Our starting design is a nanobody of 117 residues, set against a bacterial addiction module toxin of the RelE/StbE family. Everything said here about structures and binding is computed rather than measured.

The target: MRIEWSREAQEELWSIIDYIDERNPQAARRLHREIEAVVLSLPLNPLMHRLGRVDNTREIVVHPNYLIVYRIIGHIEVLSVIHAKREYP

The starting nanobody, numbered sequentially like the target: QVQLVESGGGLVQSGDSLRLSCTASGRSFIFFVMGWYRQAPGKRRELVADIGFLYITNYADSVKGRFTISRDNTKDTVYLQMNSLKPEDTAVYYCNAQRSRRTPPYWGKGTQVTVSS

Modelled complex:
């Protein structure tokens, strides 16, 4: 099962990492490793994570401050990367 | 201070394959979006493919299914595997590295790819 990232999710992730790397490169490296580990494990158990706030989506907490929203539509589509306290949709 | 060095270009025939490499020096590019652009004579420089730090890839429509971008962050190197080459792929291919919108991107000097019929 492959993973696709929406344009919006890609831009959100890049913005988050760039912001952290500018202030604390070690924290940026840790976040990168944590997100990479979650992403690599996702195809193995795509239904293991809790339901999202939007129909047909799920959430993964990748860091206490950040989560990924995704859906399964024959493959995994990552829809957004958001701050864990941000209200959404 | 920072250099991007391309290699692997050359003259090939239609249907052949080539693999381009681009190695970054002077700093780590692990958090950069790395990519390849190309410019044919009389045309604008266009994106061919790029790859982000989580290996998220984007391709120009004209190369999808034929070209594959990859990266090795332990060597600060990005690769472009070009299969089923066509004469319209003839161009100078430039390596590109972008960290953020606030900083100018880095560009390599380019490597020529020529595809004869």
């Amino acid at each position: 099962m492959r993973i696709e990232w929406s344009r919006e999710a890609q831009e959100e992730l890049w913005s988050i990492i760039d912001y952290i790397d500018e202030r604390n490169p070690q924290a940026a490296r840790r976040l990168h490793r944590e997100i990479e580990a979650v992403v690599l494990s996702l195809p193995l158990n795509p239904l293991m994570h809790r339901l999202g706030r939007v129909d047909n989506t799920r959430e993964i907490v990748v860091h206490p401050n950040y989560l990924i929203v995704y859906r399964i539509i024959g493959h995994i589509e990552v829809l957004s990367v958001i701050h864990a306290k941000r209200e959404y949709p | 201070q920072v250099q991007l060095v391309e290699s692997g270009g050359g003259l090939v025939q239609s249907g052949d394959s080539l693999r381009l490499s681009c190695t970054a020096s002077g700093r780590s590019f692990i958090f950069f979006v790395m990519g390849w652009y190309r410019q044919a004579p009389g045309k604008r420089r266009e994106l061919v493919a790029d790859i982000g730090f989580l290996y998220i890839t984007n391709y120009a429509d004209s190369v999808k299914g034929r070209f594959t971008i990859s990266r090795d962050n332990t060597k600060d190197t990005v690769y472009l595997q070009m299969n089923s080459l066509k004469p319209e792929d003839t161009a100078v291919y430039y390596c590109n590295a972008q960290r953020s919108r606030r900083t100018p991107p880095y560009w390599g000097k380019g490597t020529q790819v020529t595809v004869s019929s």

The nanobody lies across a mostly helical face of the toxin. From CDR1, F31 nestles among the target's I17, D21, A28, R29 and H32, while V33 touches the target's W14. From CDR2, F53, L54 and I56 cover a largely nonpolar stretch that includes the target's W5, L13 and I17. From CDR3, R99 pairs with the target's D18 and D21, and R102 with its D18. Each mutant is compared with the template, meaning the best design so far, which at first is this one.

Does I56D make this nanobody a weaker binder of the target? Yes, weaker, by prediction. The isoleucine rests against the target's W5 and Q10, whereas the aspartate mutant cannot be placed reliably at all. A charge is probably a poor substitute for hydrocarbon beside an indole ring. The template stays.

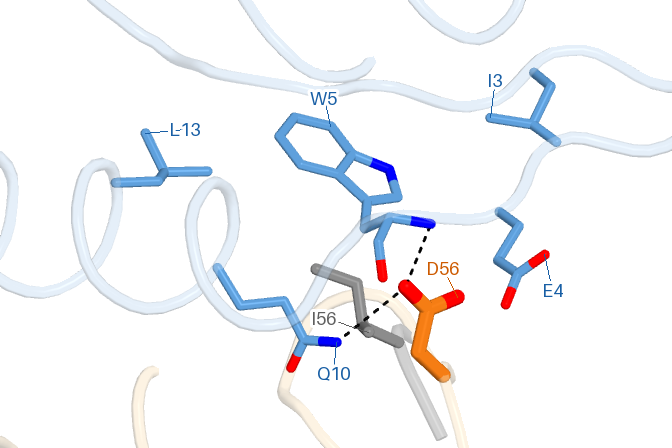
I56D near the target's W5, Q10 and L13, with the old side chain gray, the new one orange and target residues blue. Here and below, any dashes link polar atoms that lie close in one sampled model; the discussion ignores those that don't recur across predictions.

What's F53Q/L54M/I56W likely to do to binding? The prediction is that it enhances it. The binder's W56 extends its reach to the target's L13 and hydrogen-bonds to Q10, a bond the binder's N58 gives up. M54 keeps the leucine's contacts and adds the target's I35, and neighbouring Y55 gains a hydrogen bond to the target's E36. Q53 loses the phenylalanine's packing but retains its backbone hydrogen bond to the target's H32. We cannot divide the credit, and all three mutations enter the template.

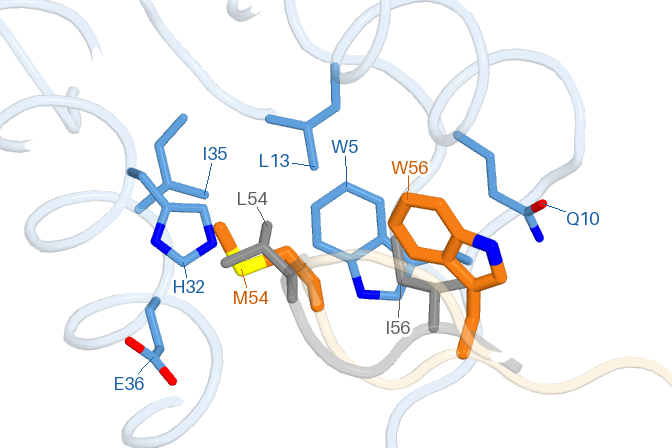
L54M and I56W against the target's W5, Q10, L13, H32, I35 and E36.

What happens to binding when the nanobody carries V33Y/S100Y/R101I? Predicted binding deteriorates sharply. In the template, V33 and R101 both touch the target's W14, R101 forms a salt bridge with its E11, and S100 lies against its D18. The mutant has no trustworthy position on the target. Crowding by the tyrosines or loss of the charge could be responsible, and we keep none of these mutations.

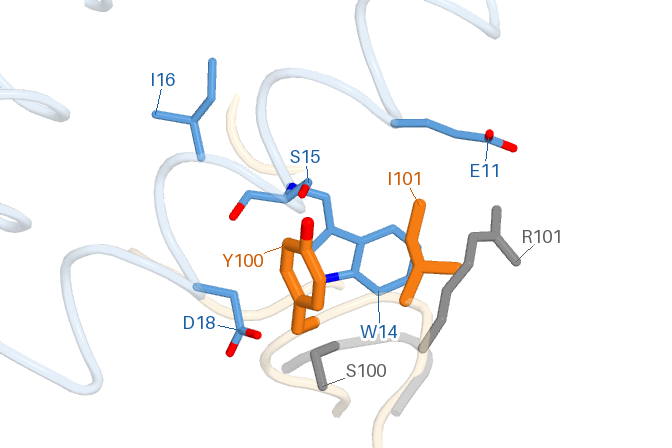
R101I and S100Y near the target's E11, W14 and D18, with the mutant laid onto the template's pose.

Does R99K weaken binding? No, it is predicted to strengthen it. In the current template, arginine bridges only to the target's D21. Lysine reaches both D18 and D21 and preserves the backbone hydrogen bond to the target's W14, while the binder's S100 gains a hydrogen bond to D18. The smaller charged tip may fit this acidic cluster more comfortably. K99 is carried forward.

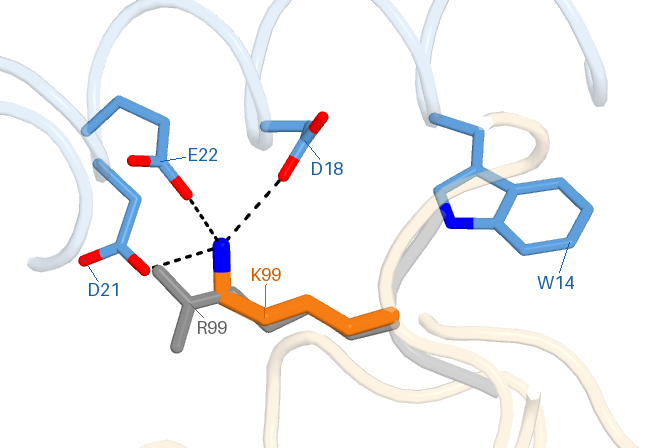
R99K beside the target's W14, D18, D21 and E22.

And what is Q53L likely to do? It is expected to enhance binding greatly. Glutamine by now leans on the target's W14. Leucine touches both W14 and I17, with the backbone bond to the target's H32 intact. The binder's F31 also gains a backbone hydrogen bond to W14, although S100 loses its bond to D18. A hydrocarbon side chain seems better suited than an amide to these greasy neighbours. L53 joins the template.

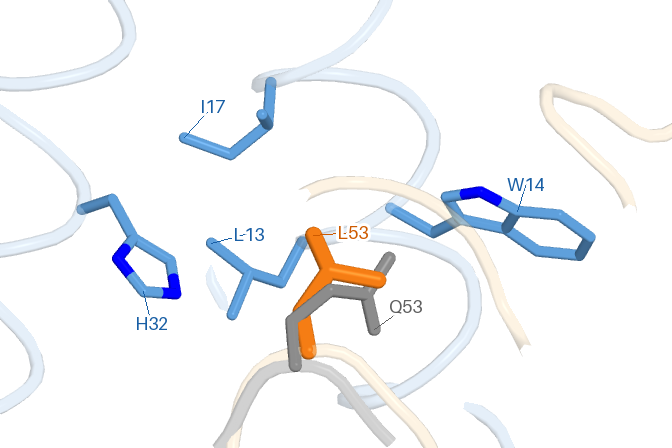
Q53L among the target's L13, W14, I17 and H32.

How does binding respond to F31W? It probably deteriorates, according to the prediction. Tryptophan keeps all of the phenylalanine's partners and even adds a hydrogen bond to the target's D21, so the contacts do not explain the loss. The larger ring may simply fit less well. F31 stays.

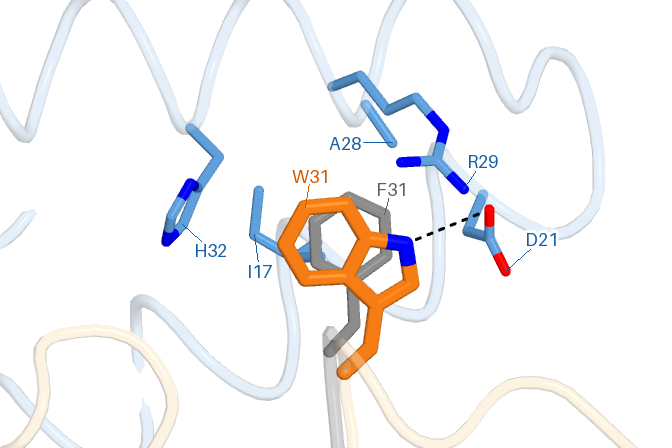
F31W among the target's I17, D21, A28, R29 and H32.

Does W56I/S100N/R101T make a weaker binder? Yes, the modelled binding is weaker. Back as isoleucine, position 56 loses the target's L13 and the hydrogen bond to Q10. T101 still touches the target's W14 but cannot form the salt bridge with E11, and the binder's L53 loses its backbone bond to the target's H32. N100 sits more closely against the target's D18, apparently too little to compensate. The template is unchanged.

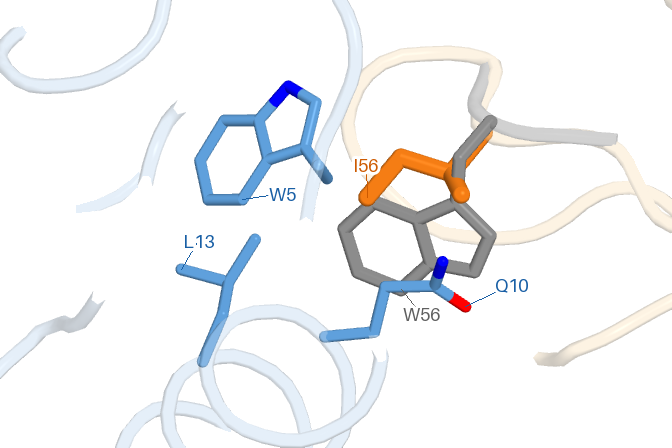
W56I beside the target's W5, Q10 and L13.

What should we expect from L53H? A large drop in predicted binding. Histidine actually touches more of the target, adding L13 and a further hydrogen bond to H32. Elsewhere, though, the binder's I30 comes away from H32 and F31 loses its backbone bond to the target's W14. A polar ring in this nonpolar spot may unsettle CDR1, so we keep the leucine.

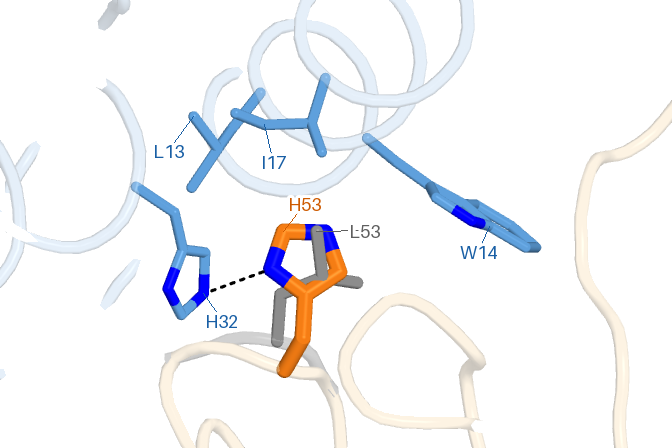
L53H among the target's L13, W14, I17 and H32.

What happens with L53V? Predicted binding stays about level. Valine exchanges the target's W14 and I17 for L13 and holds the backbone bond to H32, while the binder's Y55 settles against the target's E36. The site appears to tolerate a somewhat smaller branched hydrocarbon, but without a clear gain L53 remains.

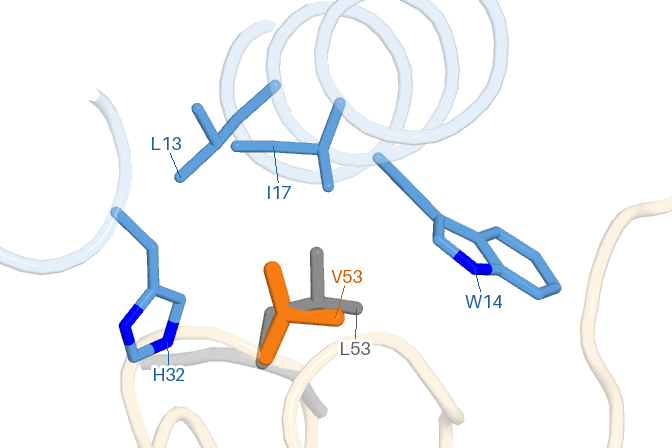
L53V among the target's L13, W14, I17 and H32.

Is the F31N/K99R/R101A mutant a weaker binder? Yes, it is predicted to be far weaker. N31 touches the target's I17 and hydrogen-bonds to H32, but abandons the rest of the phenylalanine's pocket. In the template, K99 now pairs with the target's D18 and E22, and R99 keeps only D18. A101 loses the target's E11 and hardly reaches W14. A new salt bridge from the binder's R27 to the target's D21 does not rescue the mutant, and we set it aside.

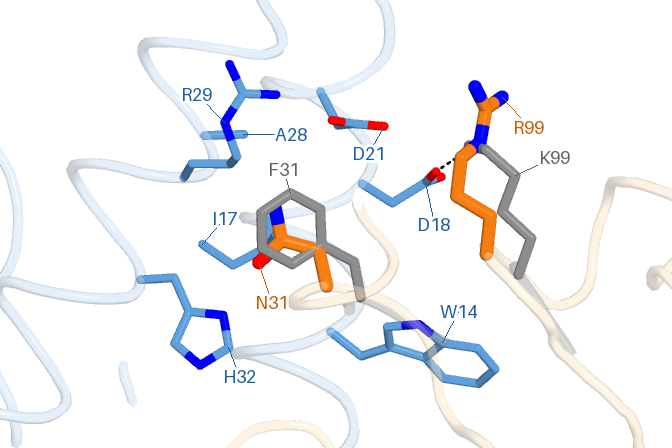
F31N and K99R near the target's W14, I17, D18, D21, R29 and H32.

What is R101G likely to do by itself? It is expected to diminish binding severely. Arginine lies along the target's W14 and pairs with E11, while glycine merely brushes D18. The binder's K99 also loses its backbone bond to W14. Although R101 sits near a like charge, the target's R7, it seems to anchor the loop, and glycine's flexibility may add to the cost. R101 stays.

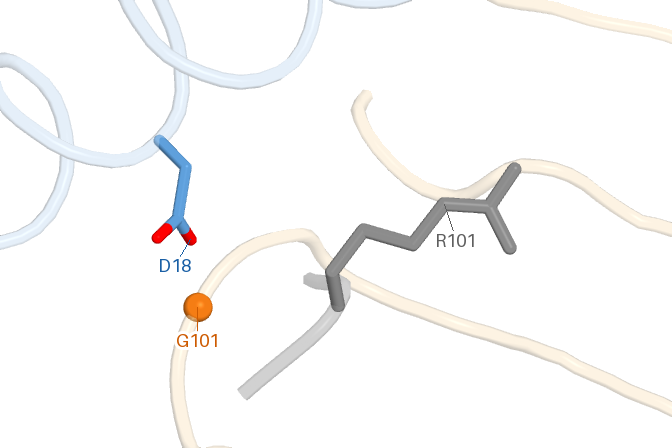
R101G near the target's D18, with the old binder laid onto the new pose.

What becomes of binding with L53S? Computed binding deteriorates steeply. Serine hydrogen-bonds to the target's H32 but leaves W14 and I17. The binder's F31 loses its backbone bond to W14, and K99 its salt bridge to the target's D18. As with histidine, a polar contact appears to be no replacement for nonpolar filling. The template stands.

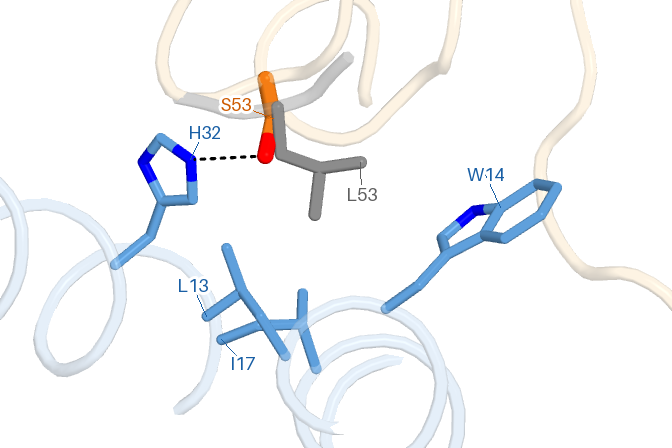
L53S among the target's L13, W14, I17 and H32.

Does F31Y weaken binding? Yes, the prediction is weaker. Tyrosine occupies the same pocket and gains a hydrogen bond to the backbone of the target's R29, but the bond from its own backbone to the target's W14 disappears. Together with the tryptophan result, this suggests that the pocket gains nothing from a larger, more polar ring. We keep F31.

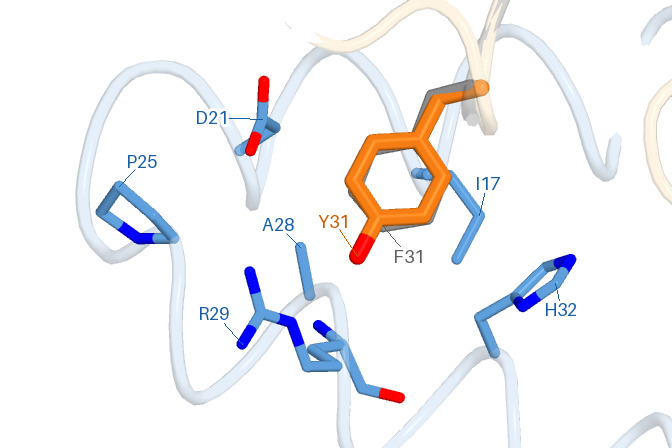
F31Y among the target's I17, D21, A28, R29 and H32.

What's N58D likely to do? Next to nothing, in the prediction. Asparagine only grazes the target's R7 and Q10, and aspartate makes a salt bridge to R7. At the edge of the interface, such a pair may earn little more than the water contacts it replaces. The mutation is not adopted.

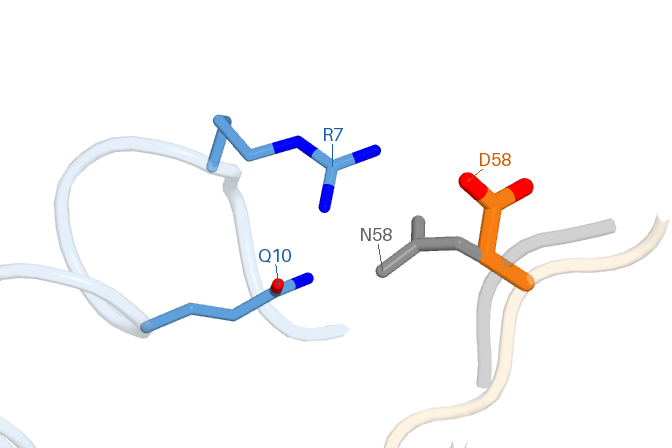
N58D beside the target's R7 and Q10.

What happens when the binder carries K99V? Predicted binding falls a long way. Short, uncharged valine cannot make lysine's salt bridges to the target's D18 and E22, and the backbone bonds from binder positions 99 and 31 to the target's W14 both vanish. This acidic patch seems to call for reach and positive charge, so K99 stays.

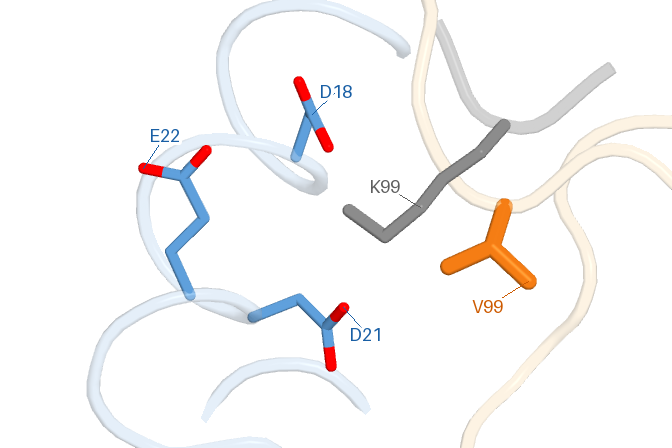
K99V facing the target's D18, D21 and E22.

Does L53F/M54L/Q98R give a weaker binder? Yes, modelled binding is weaker. F53 adds the target's L13, L54 keeps the methionine's partners and adds a backbone hydrogen bond to the target's W5, and R98 touches the target's W14 as glutamine does. These contacts offer no explanation, and no single mutation can be blamed. The template holds.

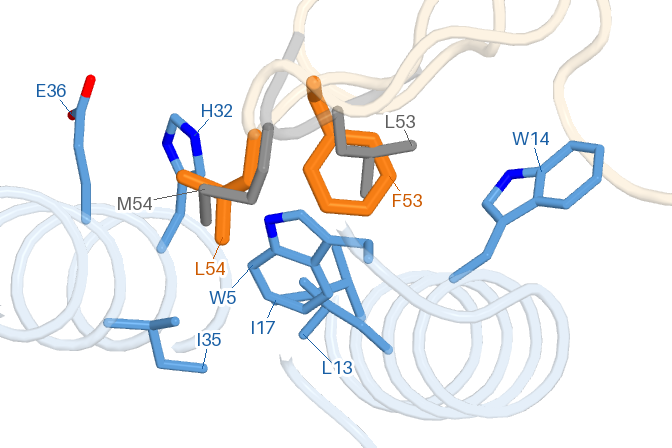
M54L and L53F against the target's W5, L13, W14, I17, H32, I35 and E36.

What would F31I/V33L/L53A do to binding? It is predicted to diminish it greatly. I31 retains only the target's I17 and D21, and A53 leaves W14 and I17 and scarcely meets H32. L33 touches the target's W14 much as valine does. All three replacements are hydrophobic, but those at 31 and 53 probably leave too much space unfilled. None is kept.

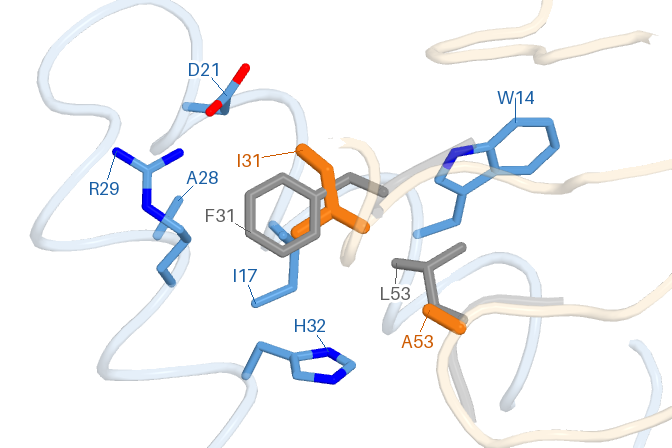
F31I and L53A near the target's W14, I17, D21, A28, R29 and H32.

And what happens with L53I/K99Y/R102E? Expected binding deteriorates badly. I53 preserves the leucine's contacts and adds the target's L13. Y99, however, trades its salt bridges for a hydrogen bond to the target's D21, and E102 loses the arginine's pairing with the target's E22. The binder's F31 also loses its backbone bond to W14. The charge changes opposite an acidic surface are the likelier cause, though they are not isolated here. The template stays.

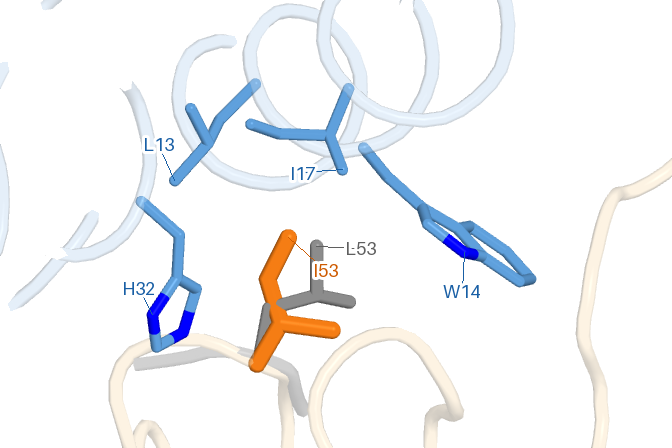
L53I among the target's L13, W14, I17 and H32.

The best design overall is therefore the starting nanobody with F53L/L54M/I56W/R99K. It is predicted to bind far better than the start, through a confidently modelled interface.

Its sequence: QVQLVESGGGLVQSGDSLRLSCTASGRSFIFFVMGWYRQAPGKRRELVADIGLMYWTNYADSVKGRFTISRDNTKDTVYLQMNSLKPEDTAVYYCNAQKSRRTPPYWGKGTQVTVSS

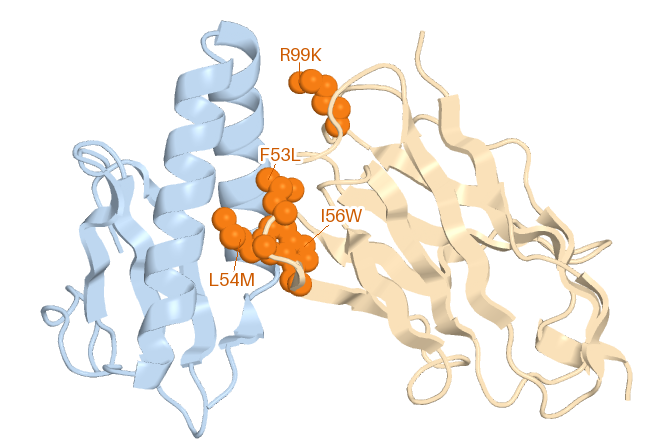
The whole final complex, with the target pale blue, the binder pale orange and the side chains that differ from the start as orange spheres.

So what does this target want from a binder? The predictions favor a well-filled nonpolar core. At binder position 31 that means phenylalanine, in the pocket between the target's I17, A28, R29 and H32. At 53 it means a branched hydrocarbon, leucine or about equally valine, near the target's L13, W14 and I17. Methionine at 54 and tryptophan at 56 are favored over the target's W5 and L13, although the evidence for each comes from combined mutations.

Beside this core, the predictions favor long, positive side chains: lysine at binder position 99 for the target's D18 and E22, and arginine at 101 for its E11 and W14. Arginine at 102 also pairs with the target's E22, but is never changed alone. They disfavor polar residues at 53, aspartate at 56, larger rings at 31, and short, uncharged replacements at 99 or 101. An extra hydrogen bond or peripheral salt bridge is not in itself a predicted gain, least of all when it costs the binder's backbone bonds to the target's W14.